Designing a nanobody against an HPr family phosphocarrier protein

The site on this target, an HPr family phosphocarrier protein from Bacillota, poses a mixed chemical problem. Its helices expose phenylalanine, isoleucine, leucine and methionine side chains among small and polar residues, and acidic groups lie on a nearby strand and loop. A binder that covers such a surface displaces water from greasy and polar atoms alike. All structures and binding effects described here are computed, so experiments might tell a different story.

The target sequence is: MVRQVKVSNFAEVQGIVSAAAKCYNEVGVHDMKGSIADAKSILGMMSLDYSHPVKIVCEDEHDLDCVIQALRQ

The starting binder is a nanobody of 120 residues: ELQLVESGGGLVQAGGSLTVSCAASGRTISGKIVGWSRQAPGKERELVAGINPKNKLFYADTVKGRFTISRDNAKNTLYLQMNSLKPEDTAMYYCAAHLRDPGGRLRDYWGQGTQVTVSG

In silico complex, binder last:
Amino acid sequence: MVRQVKVSNFAEVQGIVSAAAKCYNEVGVHDMKGSIADAKSILGMMSLDYSHPVKIVCEDEHDLDCVIQALRQ
Amino acid sequence: ELQLVESGGGLVQAGGSLTVSCAASGRTISGKIVGWSRQAPGKERELVAGINPKNKLFYADTVKGRFTISRDNAKNTLYLQMNSLKPEDTAMYYCAAHLRDPGGRLRDYWGQGTQVTVSG
Repeated sequence: MVRQVKVSNFAEVQGIVSAAAKCYNEVGVHDMKGSIADAKSILGMMSLDYSHPVKIVCEDEHDLDCVIQALRQ
Repeated sequence: ELQLVESGGGLVQAGGSLTVSCAASGRTISGKIVGWSRQAPGKERELVAGINPKNKLFYADTVKGRFTISRDNAKNTLYLQMNSLKPEDTAMYYCAAHLRDPGGRLRDYWGQGTQVTVSG
């Protein structure tokens, strides 16, 4: 399952990490240049380019929805 | 293996300045993802500053303009210069690095922390 999102500031990055940490399944984030980070690692997420939308990737649709909802709050 | 030891914490008056340091040993932190997080009692740990491998700097909005992260590769040491300190900056400050472990898996390494207390 994949959802594309625009991450506008570092607070949203921290929000993604907090939500992903509560998920049972692994959650990945892919930037436009093909870099991949574990959404459960705030340090790993600093490796991505946020100047363009990123893709949030999870095998479980429920966990993916929880992470996406953290951005919309 | 990588060990991170923070120092330089202490008691400081509001409006004051303090530098905390993180000595890395066992492995180099040059070219790695590194950062400082903090945790106040009853709050979640938050990243306050970071450096990525391309030397891009990240700051939490709450510290931007007041805190400066830097790395001395020759000393294998990470710094956080904190200016214009406020009581809400009171927290345990942790050094962190993102490296592959011996099994090849990317992992976050954390220090034990150094306490910064700002009184007003």

Residues are numbered sequentially along each chain, with no antibody scheme. In the starting model, the binder's Ile33 in CDR1 and Ala96, His98 and Asp108 in CDR3 gather around the target's Leu43. From CDR2, Phe58 rests against target Phe10 and Met46, and Asn52 hydrogen-bonds to the Met46 backbone. Framework Leu47 meets target Phe10 and Ile42. Each variant is made from the template, meaning the best design so far, and is compared with it. A swap is carried forward only when its variant becomes the template.

D108M, in CDR3, gives a large predicted loss. The template's aspartate hydrogen-bonds to Ser41 in a target loop and lies against target Leu43. With methionine there, the nanobody can no longer be placed reliably on the target. Methionine could in principle suit the leucine, but it cannot stand in for a carboxylate, which suggests that the polar contact matters here.

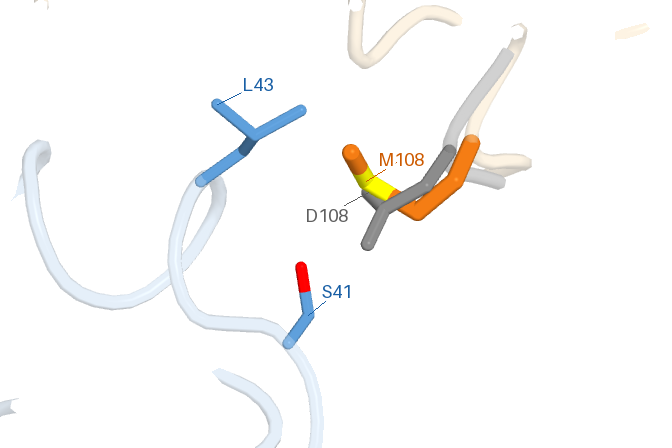
The D108M variant is laid onto the template's pose near target Ser41 and Leu43, with the old side chain gray, the new one orange and the target's residues blue. Throughout, dashed lines are the polar contacts of just the one model drawn; some don't hold up in repeat predictions, and the text doesn't count them.

I33Y, in CDR1, also brings a large predicted loss. Ile33 fits against Leu43, Met46 and Ser47 on a target helix, whereas the tyrosine variant has no dependable binding mode. A long, rigid phenol may be too much for a space that accommodates isoleucine.

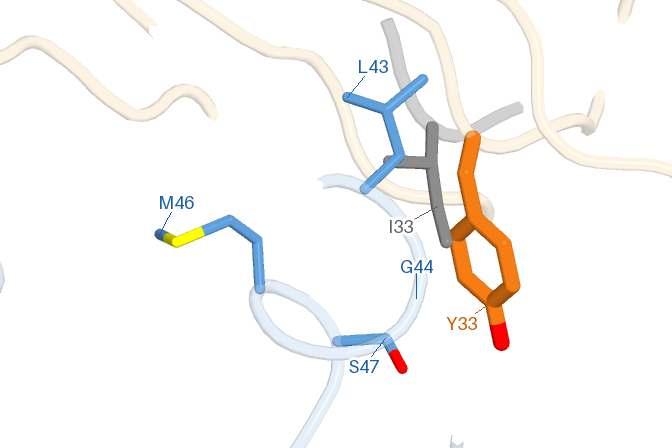
The I33Y swap is shown with target Leu43, Gly44, Met46 and Ser47.

For A96I, at the start of CDR3, the result is a large predicted loss. The alanine's methyl group already reaches target Leu43, and the complex becomes uncertain once isoleucine replaces it. Although isoleucine and leucine are chemically well matched, there is probably no room for the extra carbons.

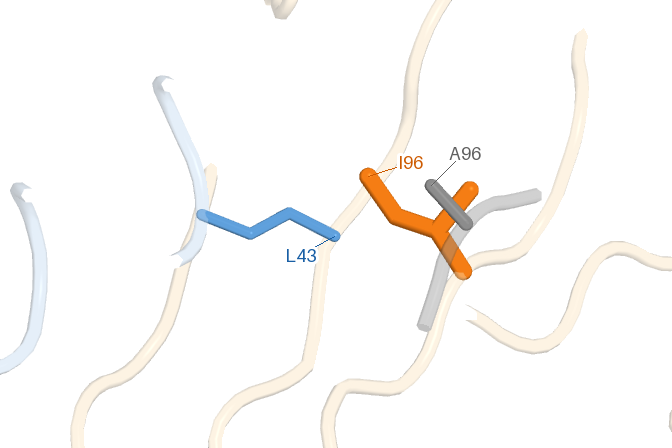
The A96I swap is shown beside target Leu43.

Swapping in isoleucine with D108I leads to a large predicted loss. The side chain can no longer hydrogen-bond to target Ser41, and no trustworthy complex emerges. A branched hydrophobic residue thus fares like the flexible methionine, which points to the missing carboxylate more than to the shape of its replacement.

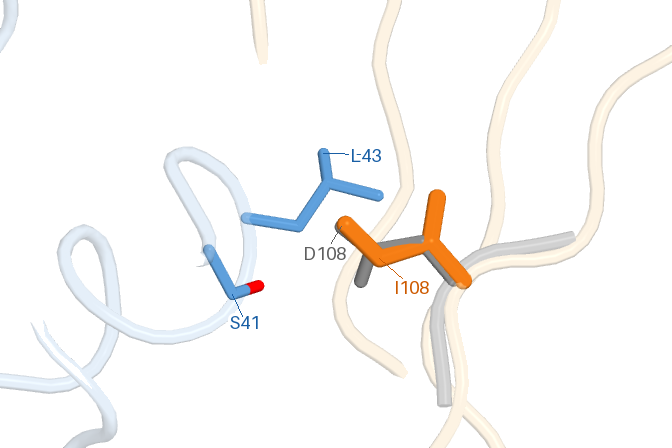
The D108I variant is laid onto the template's pose, with target Ser41 and Leu43 drawn.

G50W, in CDR2, comes out as a large predicted loss. Gly50 only grazes target Met46, and the tryptophan variant does not settle into a credible position. A light contact from glycine need not mean that an empty pocket lies beside it, and the indole may collide with the target or with the binder's own residues.

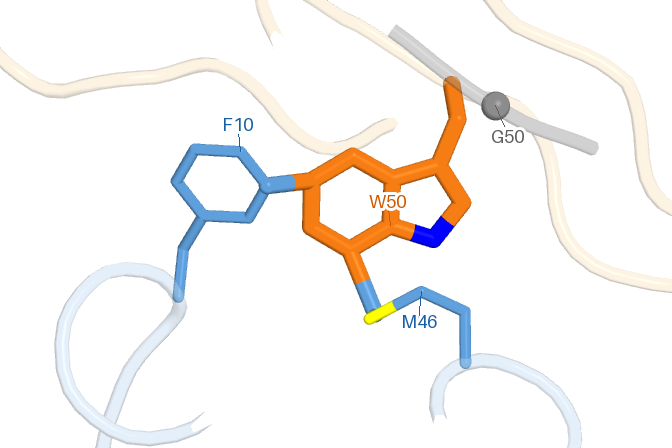
The G50W swap is shown with target Phe10 and Met46.

With H98F, in CDR3, there is a predicted loss. Phenylalanine lies against target Leu43 and Gly44 just as histidine does, so the contacts alone do not explain the difference. One possibility is that a slightly larger ring with no hydrogen-bonding atoms is a poor neighbour for the backbone around Gly44.

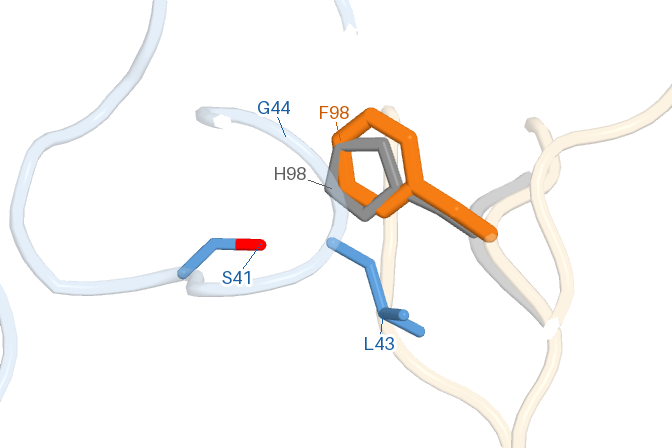
The H98F swap is shown with target Ser41, Leu43 and Gly44.

A97G, in CDR3, leaves predicted binding about the same, and the template keeps its alanine. Both residues make only glancing contact with target Leu43, so this methyl group seems to contribute little to the interface.

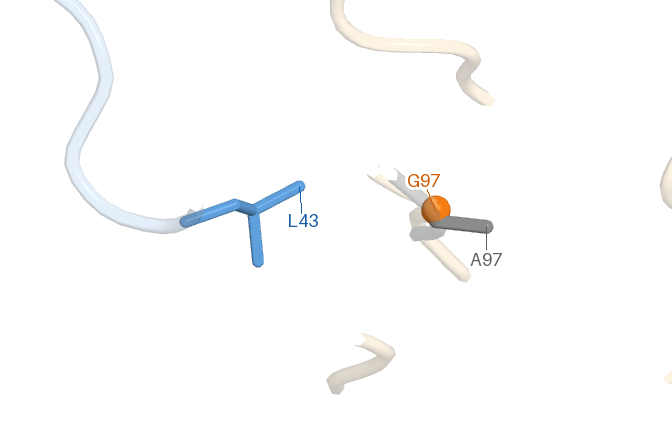
The A97G swap is shown near target Leu43.

G35R, in CDR1, produces a large predicted loss. Gly35 sits just within reach of target Leu43, and with arginine the arrangement of the two proteins is unresolved. A long, charged side chain next to that leucine would plausibly be both crowded and cut off from water.

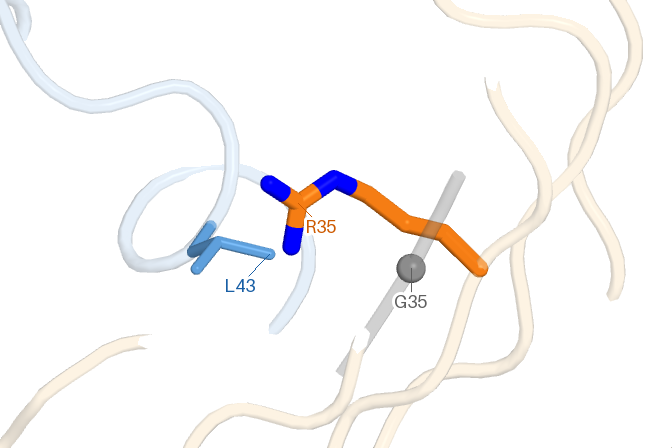
The G35R swap is shown beside target Leu43.

I33L exchanges one isomer for another, and the predicted loss is large. Isoleucine's fit against target Leu43, Met46 and Ser47 gives way to a complex too uncertain to interpret. The two side chains have the same size and similar hydrophobicity, so shape is the likely issue: isoleucine branches at the beta carbon and leucine one carbon farther out.

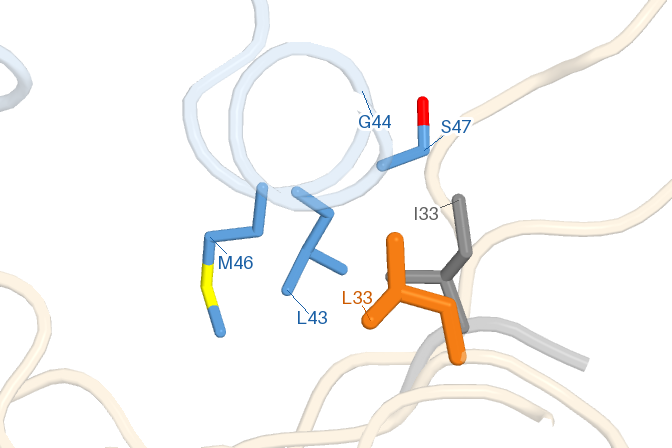
The I33L swap is shown with target Leu43, Gly44, Met46 and Ser47.

F58H, in CDR2, yields a predicted gain, and this variant becomes the template. Histidine keeps the contacts that phenylalanine makes with target Phe10 and Met46, while other parts of the interface shift. In CDR3, Arg105 gains a salt bridge to target Asp38, and Asp108 settles against target Ser41 and hydrogen-bonds to the backbone of target Ile42. In exchange, target Met46 loses its contact with binder Ile33 and its backbone hydrogen bond to binder Asn52. The smaller, more polar ring may let the nanobody sit in a way that favors CDR3, though this link is an inference.

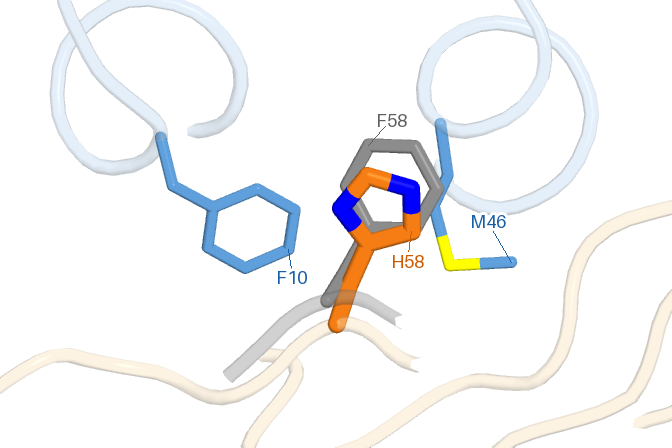
The F58H swap is shown with target Phe10 and Met46.

N55G, also in CDR2, results in a predicted loss. Neither the asparagine nor the glycine touches the target consistently, so the interface offers no direct explanation. An effect on the shape of the loop is possible.

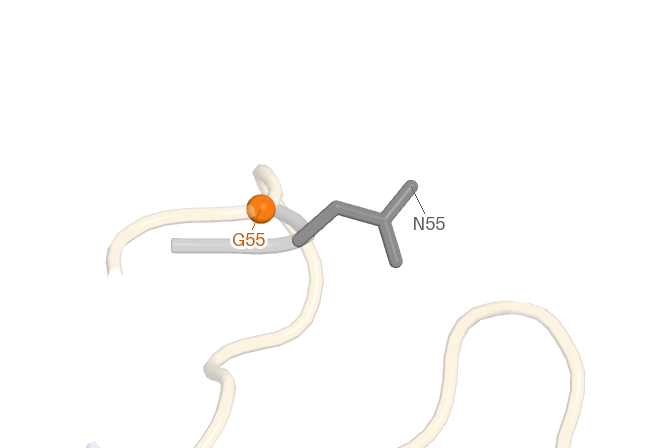
The N55G swap is shown with no target residue close enough to draw.

I33V shortens the CDR1 side chain by one carbon, at a large predicted loss. In the current template, Ile33 touches target Leu43 and Ser47, while valine touches Leu43 and Met46. More distant contacts disappear too: the hydrogen bond from framework Glu44 to target Ser18, the salt bridge from binder Arg105 to target Asp38, and the close fit of binder Asp108 against target Ser41. Taken with the tyrosine and leucine variants, this suggests that isoleucine's exact shape helps to seat the whole nanobody.

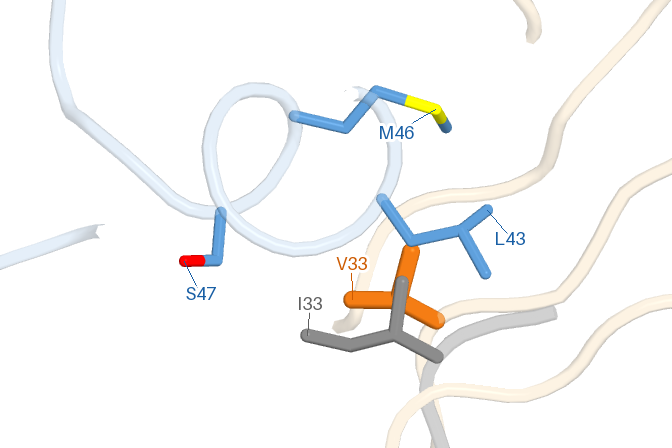
The I33V swap is shown with target Leu43, Met46 and Ser47.

K54G, in CDR2, gives a predicted gain and joins F58H in the template. Position 54 has no lasting contact with the target before or after the swap. Nearby, however, binder Asn52 recovers its hydrogen bond to the backbone of target Met46 and comes to lie against Met46 and Ser47, while binder Ile33 loses touch with Ser47. Glycine allows backbone angles that are difficult for lysine, which may help the loop bring Asn52 to the helix.

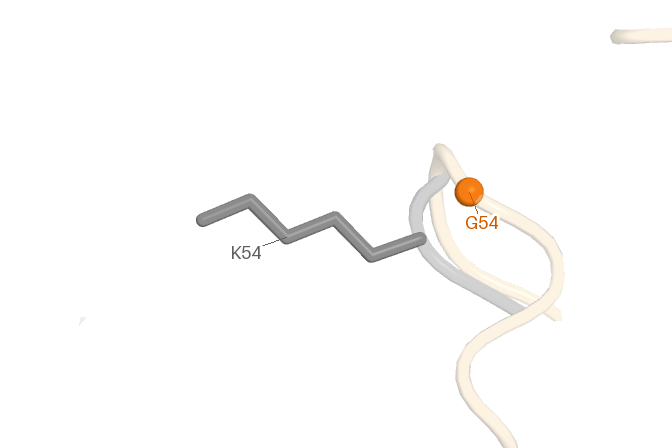
The K54G swap is shown with no target residue near enough to appear.

G31S, in CDR1, makes no clear difference to predicted binding and is not kept. Neither residue engages the target in a sustained way, consistent with a position that can take a small side chain without gaining anything from it.

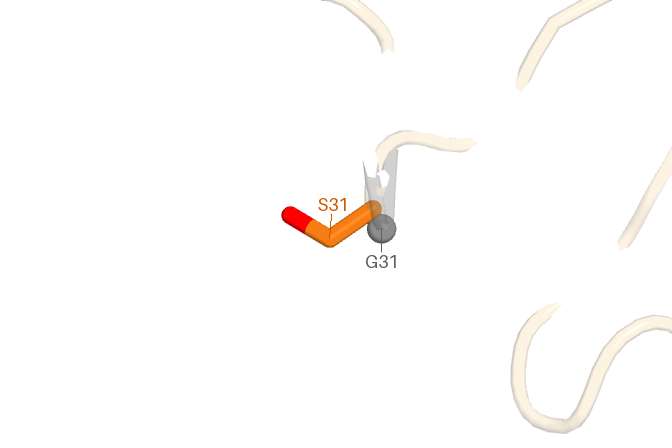
The G31S swap is shown with no target residue within drawing range.

For H98S, in CDR3, the outcome is a predicted gain, and the template now carries K54G+F58H+H98S. Before the swap, His98 hydrogen-bonds to target Ser41 and lies against Leu43 and Gly44. Serine keeps the Leu43 contact and hydrogen-bonds to the Gly44 backbone instead. Binder Ile33 regains target Ser47, and binder Arg105 comes to rest along target Ile36 and Ala37. The hydrogen bonds from binder Asn52 to the Met46 backbone and from the side chain of binder Asp108 to Ser41 are lost. A small hydroxyl group appears to suit this end of the target helix better than a ring, a reading that also fits the loss with phenylalanine.

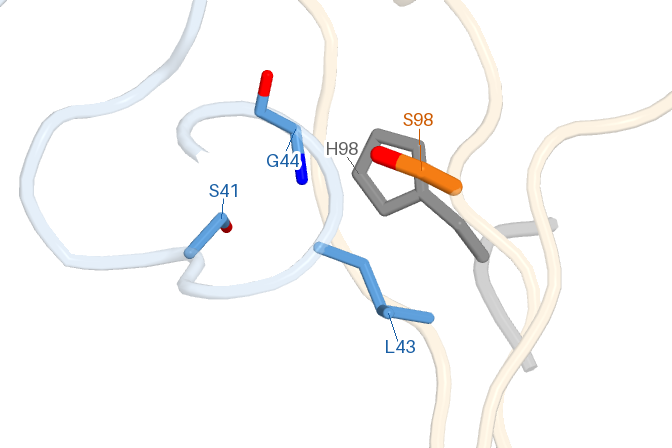
The H98S swap is shown with target Ser41, Leu43 and Gly44.

D108V causes a large predicted loss. In this template, Asp108 lies against target Ser41 and Leu43 and hydrogen-bonds to Ser41 through its own backbone, while its side chain hydrogen-bonds to the backbone of target Ile42, Leu43 and Gly44. The valine variant cannot be positioned with any assurance. Backbone NH groups at the start of a helix lack partners within the helix, and a carboxylate is well suited to cap them. Valine, isoleucine and methionine side chains cannot do this, which would account for the losses with all of them.

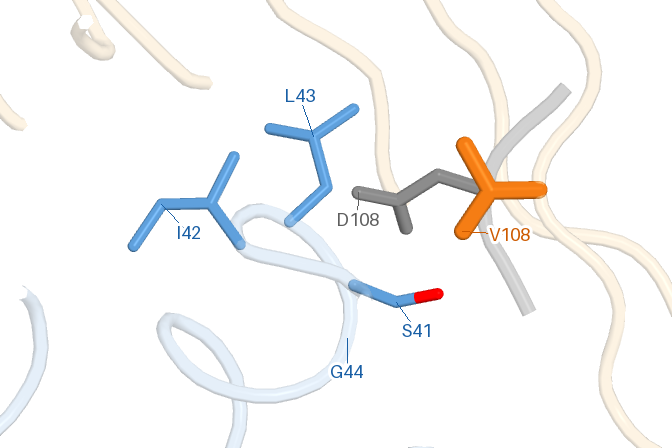
The D108V variant is laid onto the template's pose, with target Ser41, Ile42, Leu43 and Gly44 drawn.

With R107H, in CDR3, the predicted loss is large. Arg107 forms salt bridges with target Glu26 and Asp38, and the histidine variant has no well-defined complex. Histidine is shorter and mostly uncharged at neutral pH, so it probably lacks both the reach and the charge to hold these acids.

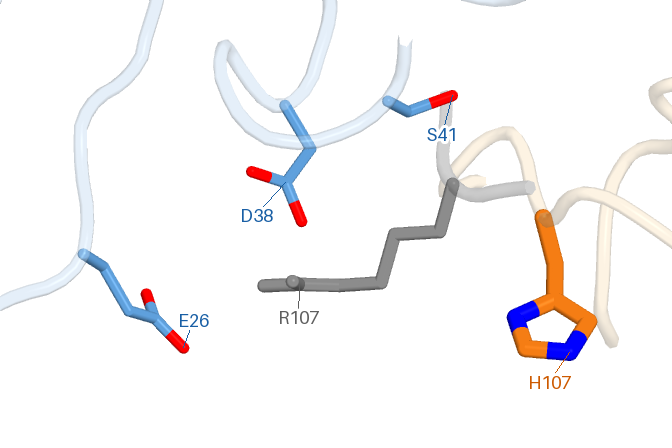
The R107H swap is shown with target Glu26, Asp38 and Ser41.

H58Q, in CDR2, amounts to a predicted loss. Histidine touches both Phe10 and Met46 on the target, but glutamine retains only Met46, and binder Asn52 also slips away from that methionine. Since phenylalanine and histidine both reach Phe10, a flat ring seems to serve that contact in a way that polarity alone does not.

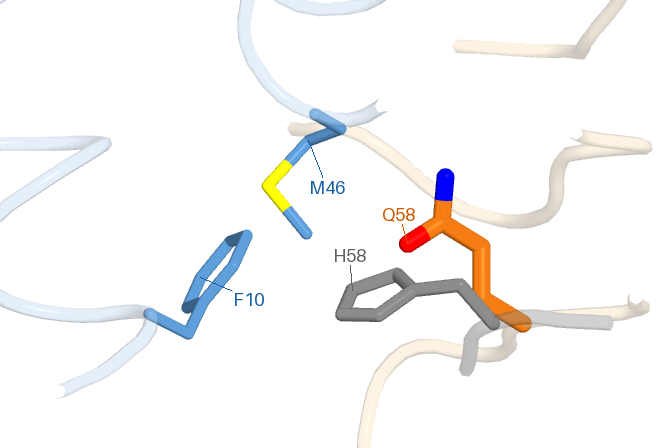
The H58Q swap is shown with target Phe10 and Met46.

R105V, in CDR3, is about neutral for predicted binding, so the template keeps arginine. Valine gives up the salt bridge to target Glu26 but still lies along Ile36, Ala37 and Asp38 on the target strand. Covering the strand may matter more here than charge, perhaps because binder Arg107 already pairs with Glu26 in the template.

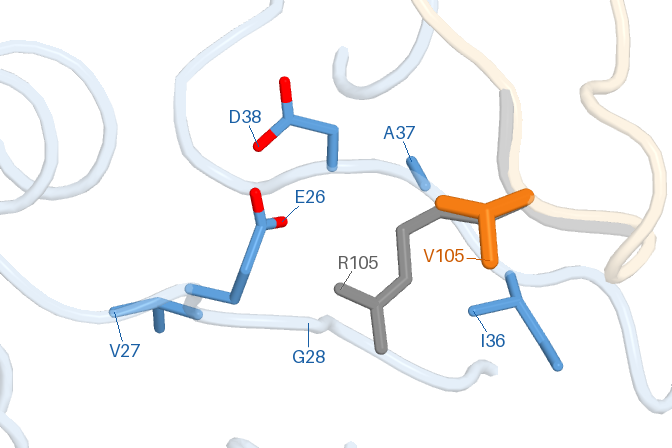
The R105V swap is shown with target Glu26, Val27, Gly28, Ile36, Ala37 and Asp38.

The best design overall is K54G+F58H+H98S, which shows a large predicted gain over the starting nanobody and has a confidently modelled interface.

Its sequence is: ELQLVESGGGLVQAGGSLTVSCAASGRTISGKIVGWSRQAPGKERELVAGINPGNKLHYADTVKGRFTISRDNAKNTLYLQMNSLKPEDTAMYYCAASLRDPGGRLRDYWGQGTQVTVSG

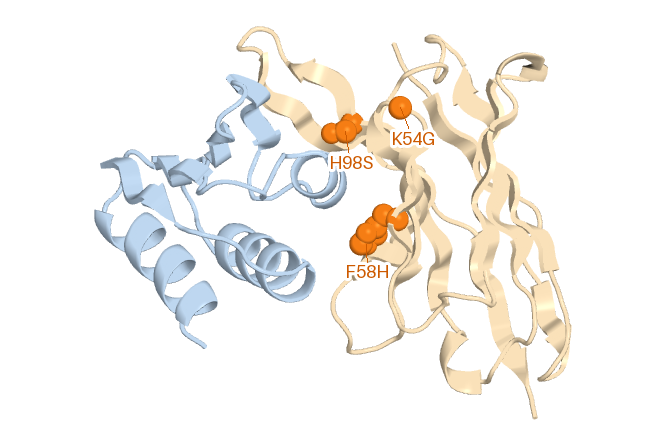
The whole final complex is shown with the target pale blue, the binder pale orange and the side chains that differ from the start as orange spheres.

The predictions favor a binder that fits closely around the target's Leu43 and supplies polar partners for the backbone beside it. On the binder, that means aspartate at 108 for the backbone of target Ile42 to Gly44, a small hydrogen-bonding serine at 98, and specifically isoleucine at 33. The target's Glu26 and Asp38 are best met by a long, positive side chain at binder position 107. Next to it, Leu106 pairs its backbone with that of target Ile36 and Asp38, and position 105 can cover the strand with either arginine or valine.

Over the target's Phe10 and Met46, the predictions favor a ring at binder position 58, with histidine the best of those tried. In the same loop they favor glycine at 54 but asparagine over glycine at 55. The framework also takes part in the final model, with Leu47 and Trp110 against target Ile42 and Glu44 hydrogen-bonded to target Ser18, though no swap tests these residues or Leu106. The changes to avoid, on these predictions, are hydrophobic replacements for the binder's Asp108, histidine at 107, phenylalanine at 98, even conservative substitutes for Ile33, and bulky side chains in place of Gly35, Gly50 or Ala96.